# Design review of a nanobody against an Alternaria EthD domain-containing protein

The surface at issue on this EthD domain-containing protein from Alternaria is a helical stretch and a neighbouring strand, together with the loops around them. It mixes hydrophobic side chains with charged and polar ones.

Target sequence: MPGATAIVLYPRKEGSTFDKEYYLKTHMPLAMKHWGPHGLKSYAVSELSADGPYSISSVMEFDSQEAVGKAMQDPGTKEIMDDVKNFTNSEPILVHGNIIGTS

Starting nanobody: QLQLVESGGGLVQAGGSLRLSCTASGSTWIMGWFRQGPGKEREFVASIDVEGGSTYYVDSVKGRFTISRDNAKNTLYLQMNSLKSEDTAVYYCAAISFVNGYLRFHWGKGTRVTVSS

Numbering is sequential along each chain and follows no antibody scheme. The target's helical stretch runs from Val68 to Asp82, and the strand with its lead-in loop from Glu91 to His96. Nothing here is measured in a laboratory: both the structures and the outcomes are computed.

Each candidate makes one change to the binder and is compared with the template, meaning the best design so far. The first template is the starting nanobody, which has no reliable predicted placement on the target.

1. With serine in place of Tyr56, just past CDR2, the prediction looks like a step backward. A broad aromatic ring gives way to a small polar side chain. Neither version is placed reliably, so the loss cannot be traced to a contact, and Tyr56 stays.

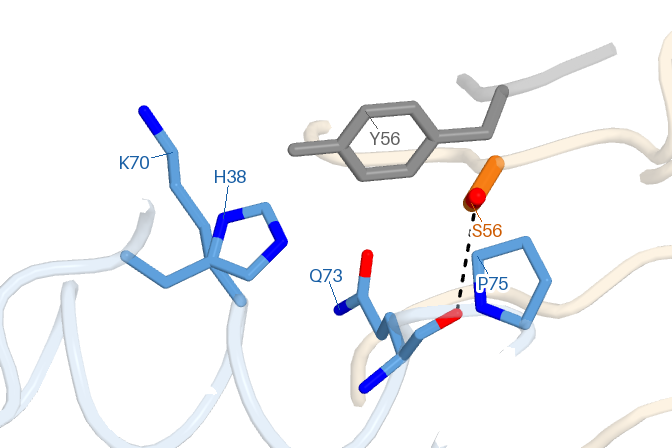
Serine in place of Tyr56, with the old side chain gray, the new one orange, and target His38, Lys70, Gln73 and Pro75 blue. These views use one predicted model apiece and draw its polar contacts as dashes; a bond that most other predictions lack is treated as absent in the text.

2. For the candidate with glutamine in place of Ile30, in CDR1, predicted binding is worse. The change trades a branched hydrocarbon for a flexible amide, which is generally costlier to bury, but there are no dependable contacts to check that against.

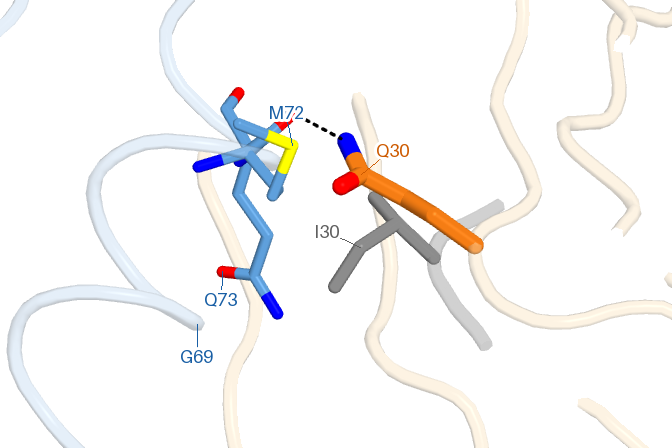
Glutamine in place of Ile30, with target Gly69, Met72 and Gln73.

3. Leucine in place of Ile30 comes out as a predicted loss. Leucine keeps the size and hydrophobicity while moving the branch point, so shape may matter here as well as polarity. The placement remains uncertain.

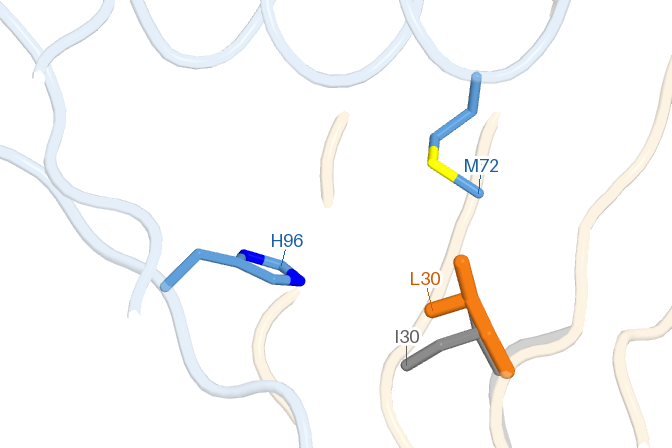
Leucine in place of Ile30, with the old binder laid onto the new pose beside target Met72 and His96.

4. Looking at threonine in place of Tyr56, the computed verdict is unfavorable. Threonine suits a strand better than serine does, yet both fall behind tyrosine. The missing ring is a plausible common cause, though no settled pose confirms it.

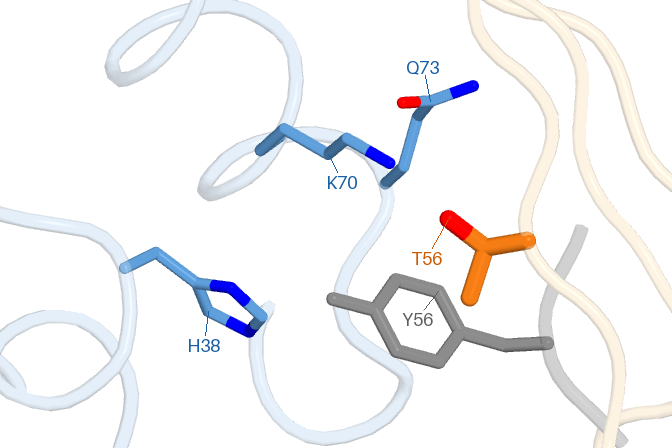
Threonine in place of Tyr56, with target His38, Lys70 and Gln73.

5. Should histidine be adopted in place of Phe105, in CDR3, the target is expected to be held more weakly. The ring becomes smaller and more polar, but what either ring touches cannot be established on this template.

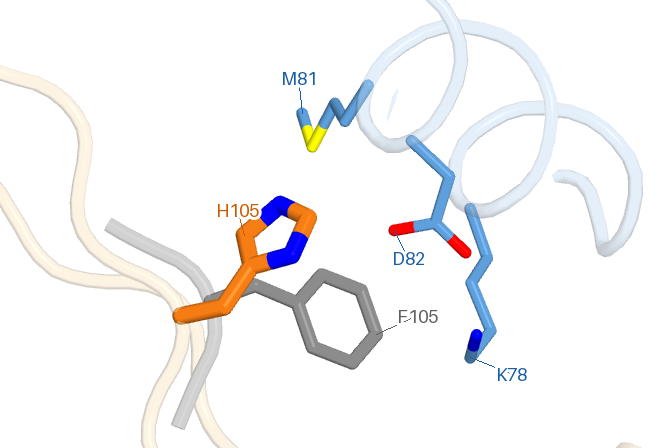
Histidine in place of Phe105, with target Lys78, Met81 and Asp82.

6. Proline in place of Ser47, at the start of CDR2, is predicted to make a looser binder. Proline removes both the hydroxyl and the backbone hydrogen-bond donor, and it may distort the strand. With no trustworthy pose, this is an inference from chemistry alone.

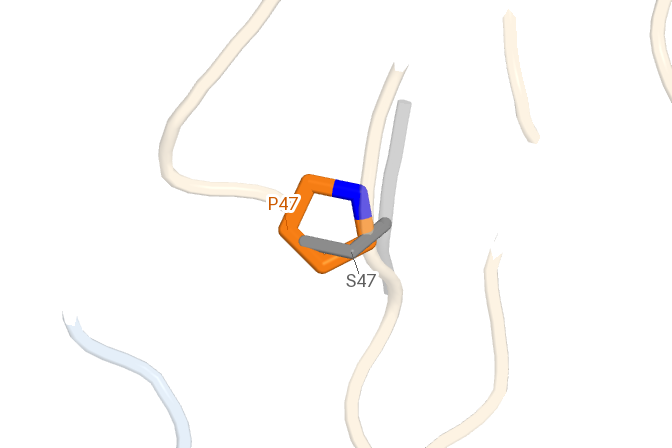
Proline in place of Ser47, with the old binder laid onto the new pose and no target residue near enough to draw.

7. Phenylalanine in place of Trp29, in CDR1, looks like a setback in the prediction. It keeps an aromatic ring but gives up the indole's breadth and its hydrogen-bond donor. No reliable contacts explain the result.

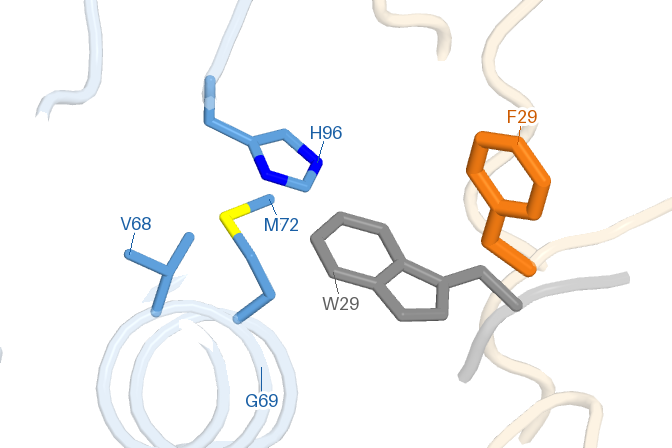
Phenylalanine in place of Trp29, with target Val68, Gly69, Met72 and His96.

8. For the candidate with tyrosine in place of Ser47, modelled binding is worse, again without a definite placement. The hydroxyl survives, but at the end of a bulky ring. Taken with the proline result, this suggests that the position prefers a small polar residue, and Ser47 stays in the template.

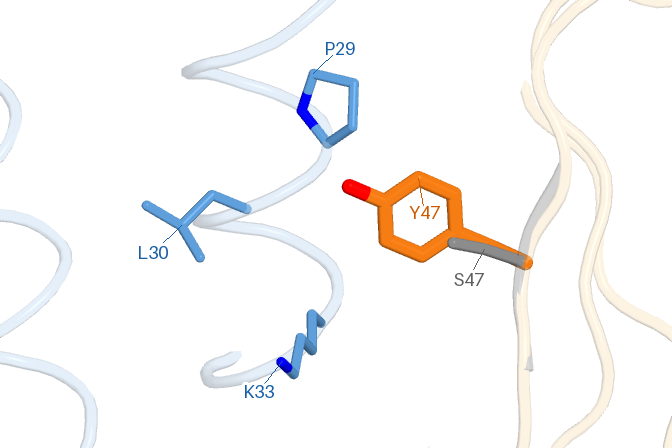
Tyrosine in place of Ser47, with the old binder laid onto the new pose beside target Pro29, Leu30 and Lys33.

9. The computed verdict on valine in place of Phe105 is a loss. Valine is hydrophobic but much shorter, so it may lack reach. Neither complex is defined well enough to tell.

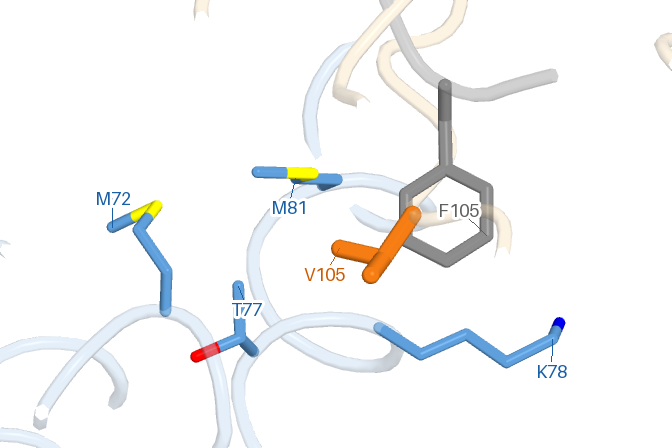
Valine in place of Phe105, with target Met72, Thr77, Lys78 and Met81.

10. Looking at threonine in place of Ile30, the binding prediction is unfavorable. Threonine branches where isoleucine does but is smaller and more polar, so branching alone seems insufficient. The pose is still unresolved.

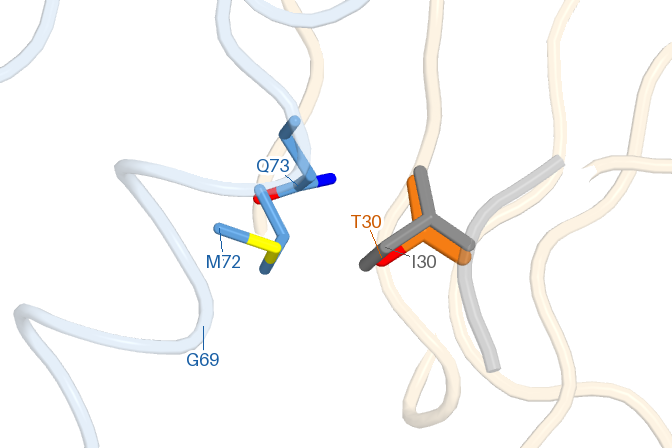
Threonine in place of Ile30, with target Gly69, Met72 and Gln73.

11. Should methionine go in place of Trp29, the predicted hold on the target weakens. Contacts offer no explanation, but with a flexible chain and a smaller ring both trailing tryptophan, its broad, flat surface may be what counts.

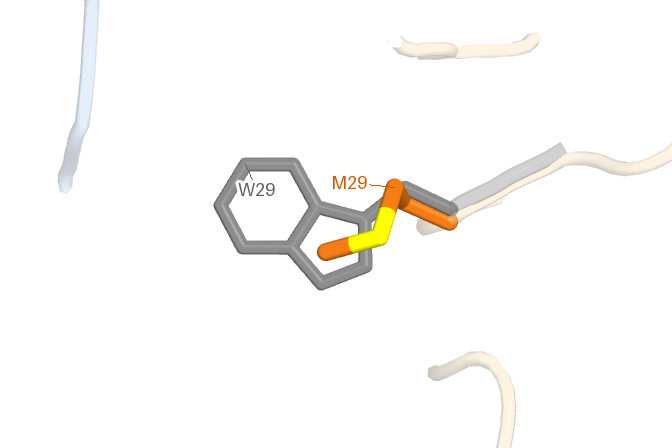
Methionine in place of Trp29, with the old binder laid onto the new pose and no target residue close enough to show.

12. Valine in place of Gly101, in CDR3, is expected to make the binder neither tighter nor looser. The valine rests against target Ile93, whereas the glycine has no assignable contact. That packing brings no clear advantage, and the starting nanobody remains the template.

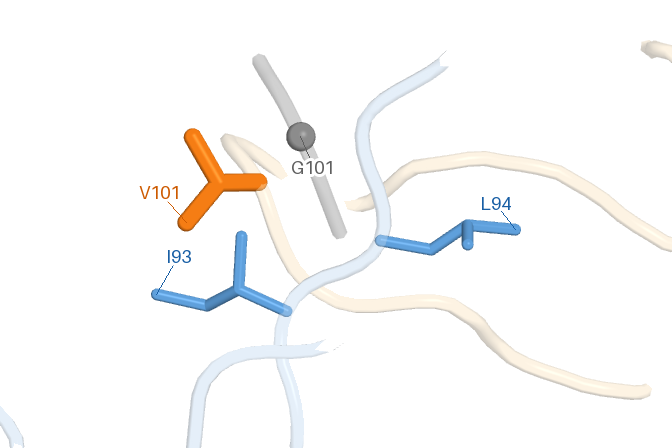
Valine in place of Gly101, with target Ile93 and Leu94.

13. Leucine in place of Phe98, in CDR3, looks like a large improvement in predicted binding. The binder now takes a well-defined position, with its Leu98 against Leu94 of the target strand. A smaller, branched side chain probably fits this hydrophobic spot better than a rigid ring. This candidate becomes the template.

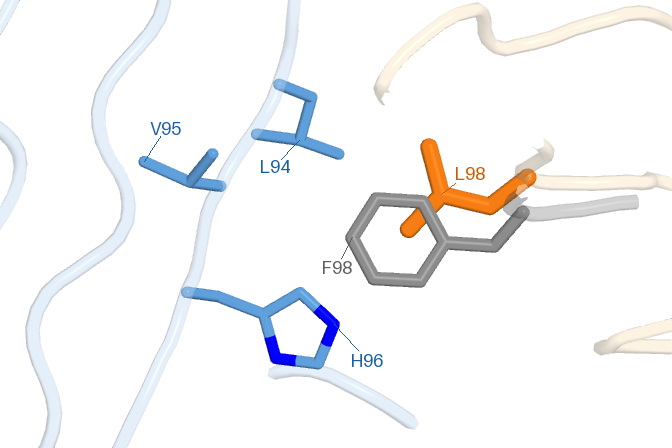
Leucine in place of Phe98, with target Leu94, Val95 and His96.

14. For the candidate with leucine in place of Phe105, modelled binding is far worse. In the template the ring lies against target Lys78 and Met81, both of which offer long nonpolar stretches. With leucine the whole placement becomes uncertain, suggesting that this template relies on the ring's packing.

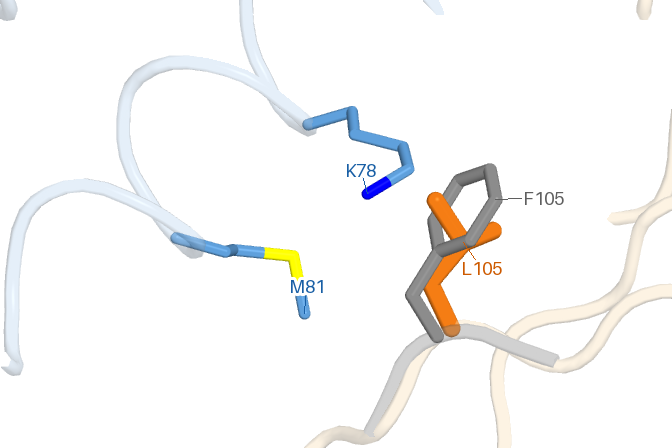
Leucine in place of Phe105, laid onto the template's pose beside target Lys78 and Met81.

15. Alanine in place of Phe105 comes out as a large predicted loss, and the pose is again unreliable. A methyl group presumably cannot cover target Lys78 and Met81 as the ring does. The template is unchanged.

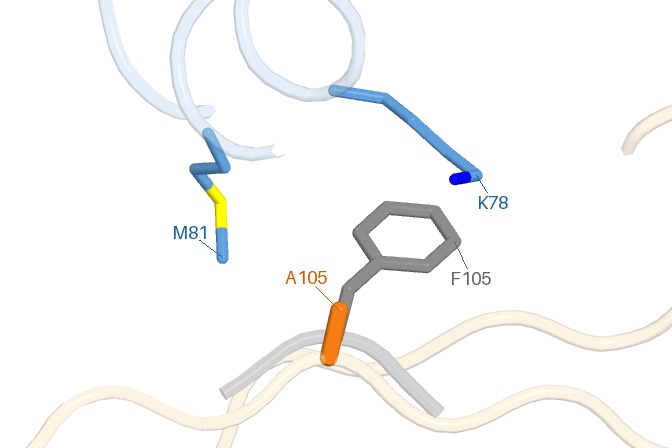
Alanine in place of Phe105, laid onto the template's pose beside target Lys78 and Met81.

16. Looking at phenylalanine in place of Ile30, the computed verdict is strongly unfavorable. The isoleucine nestles against Met72 and Gln73 of the target helix, while the candidate has no settled position. The ring may be too large, and the earlier changes here also point to a fit particular to isoleucine.

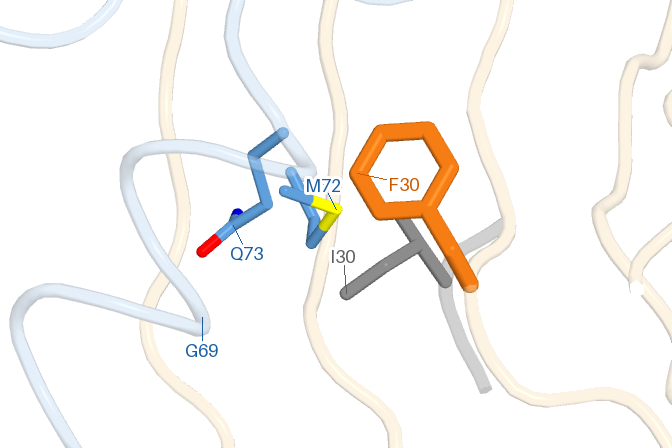
Phenylalanine in place of Ile30, laid onto the template's pose beside target Gly69, Met72 and Gln73.

17. Should phenylalanine be adopted in place of Trp29 on this template, the target is expected to be held far more weakly. Tryptophan spans target Val68 and Met72 on the helix and His96 on the strand. Phenylalanine leaves the placement in doubt, plausibly because it is too small to bridge the two.

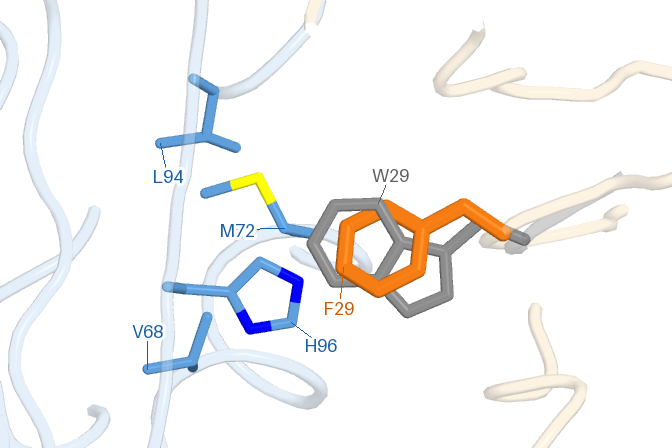
Phenylalanine in place of Trp29, with target Val68, Met72, Leu94 and His96.

18. Proline in place of Val99, in CDR3, is predicted to make a tighter binder. Neither residue keeps a steady contact with the target. Elsewhere, binder Ile96 gains packing against target Met72 and Met81, and binder Leu103 gains a backbone-to-backbone hydrogen bond with target Pro92. Proline may restrict the loop to a shape that presents these neighbours well. The change joins Leu98 in the template.

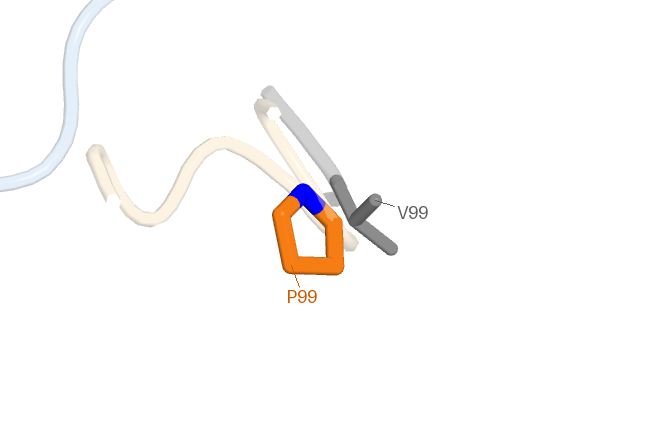
Proline in place of Val99, with no target residue near enough to draw.

19. Leucine in place of Phe105, now alongside Pro99, looks like an improvement in the prediction. Where the ring presses against target Lys78 and Met81, leucine only grazes them and Asp82, while binder Phe34 gains packing on Lys78. Only Pro99 separates this candidate from candidate 14, so a better-supported loop may no longer need the ring, and a smaller residue may let the framework approach. The change is kept.

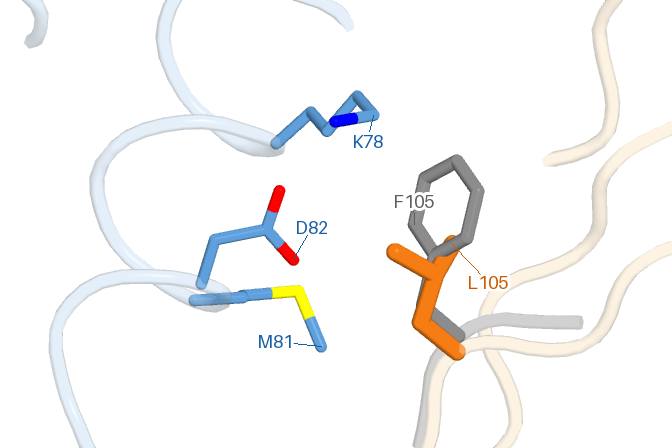
Leucine in place of Phe105, with target Lys78, Met81 and Asp82.

The best design is candidate 19, which carries Leu98, Pro99 and Leu105. It is predicted to bind far better than the start, and its interface is modelled with confidence.

Final nanobody: QLQLVESGGGLVQAGGSLRLSCTASGSTWIMGWFRQGPGKEREFVASIDVEGGSTYYVDSVKGRFTISRDNAKNTLYLQMNSLKSEDTAVYYCAAISLPNGYLRLHWGKGTRVTVSS

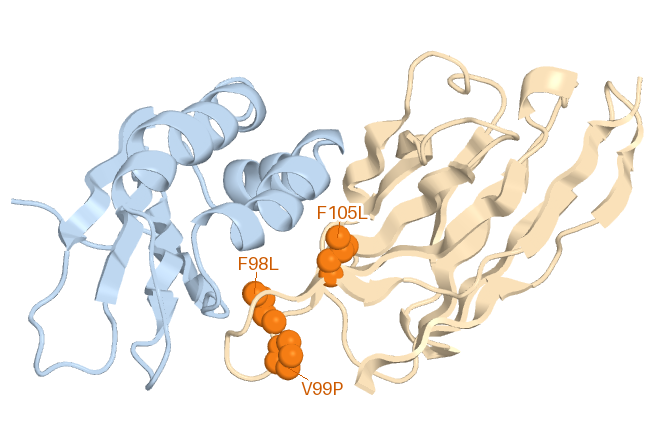
The whole final complex, with the target pale blue, the binder pale orange, and the side chains that differ from the start as orange spheres.

The predictions favor closely fitted hydrophobic cover over target Met72, Met81 and Leu94. On the binder, that means a broad tryptophan at 29 bridging helix and strand, isoleucine at 30 against the helix, and leucine at 98 against the strand, supported by Ile96 and Leu103. Proline is favored at 99, apparently for loop shape, and leucine improves on phenylalanine at 105 only with that proline present.

Around this core, binder Ser47 and Ser54 hydrogen-bond with target Gln73, binder Tyr56 and Phe44 cover target Pro75, and binder Phe34 and Trp107 meet target Lys78. The backbones of binder Gly101 and Leu103 pair with those of target Leu94 and Pro92. Binder Tyr102 lies on target Glu91 and Ile93, and binder Arg104 forms a salt bridge with that glutamate. Most of these positions are never varied, so their best side chains remain open.

The predictions argue against shrinking binder Trp29, reshaping Ile30, restoring the ring at 98, or removing the ring at 105 without Pro99. They also favor keeping a small polar residue at 47 and an aromatic one at 56, though that evidence comes only from designs of uncertain placement.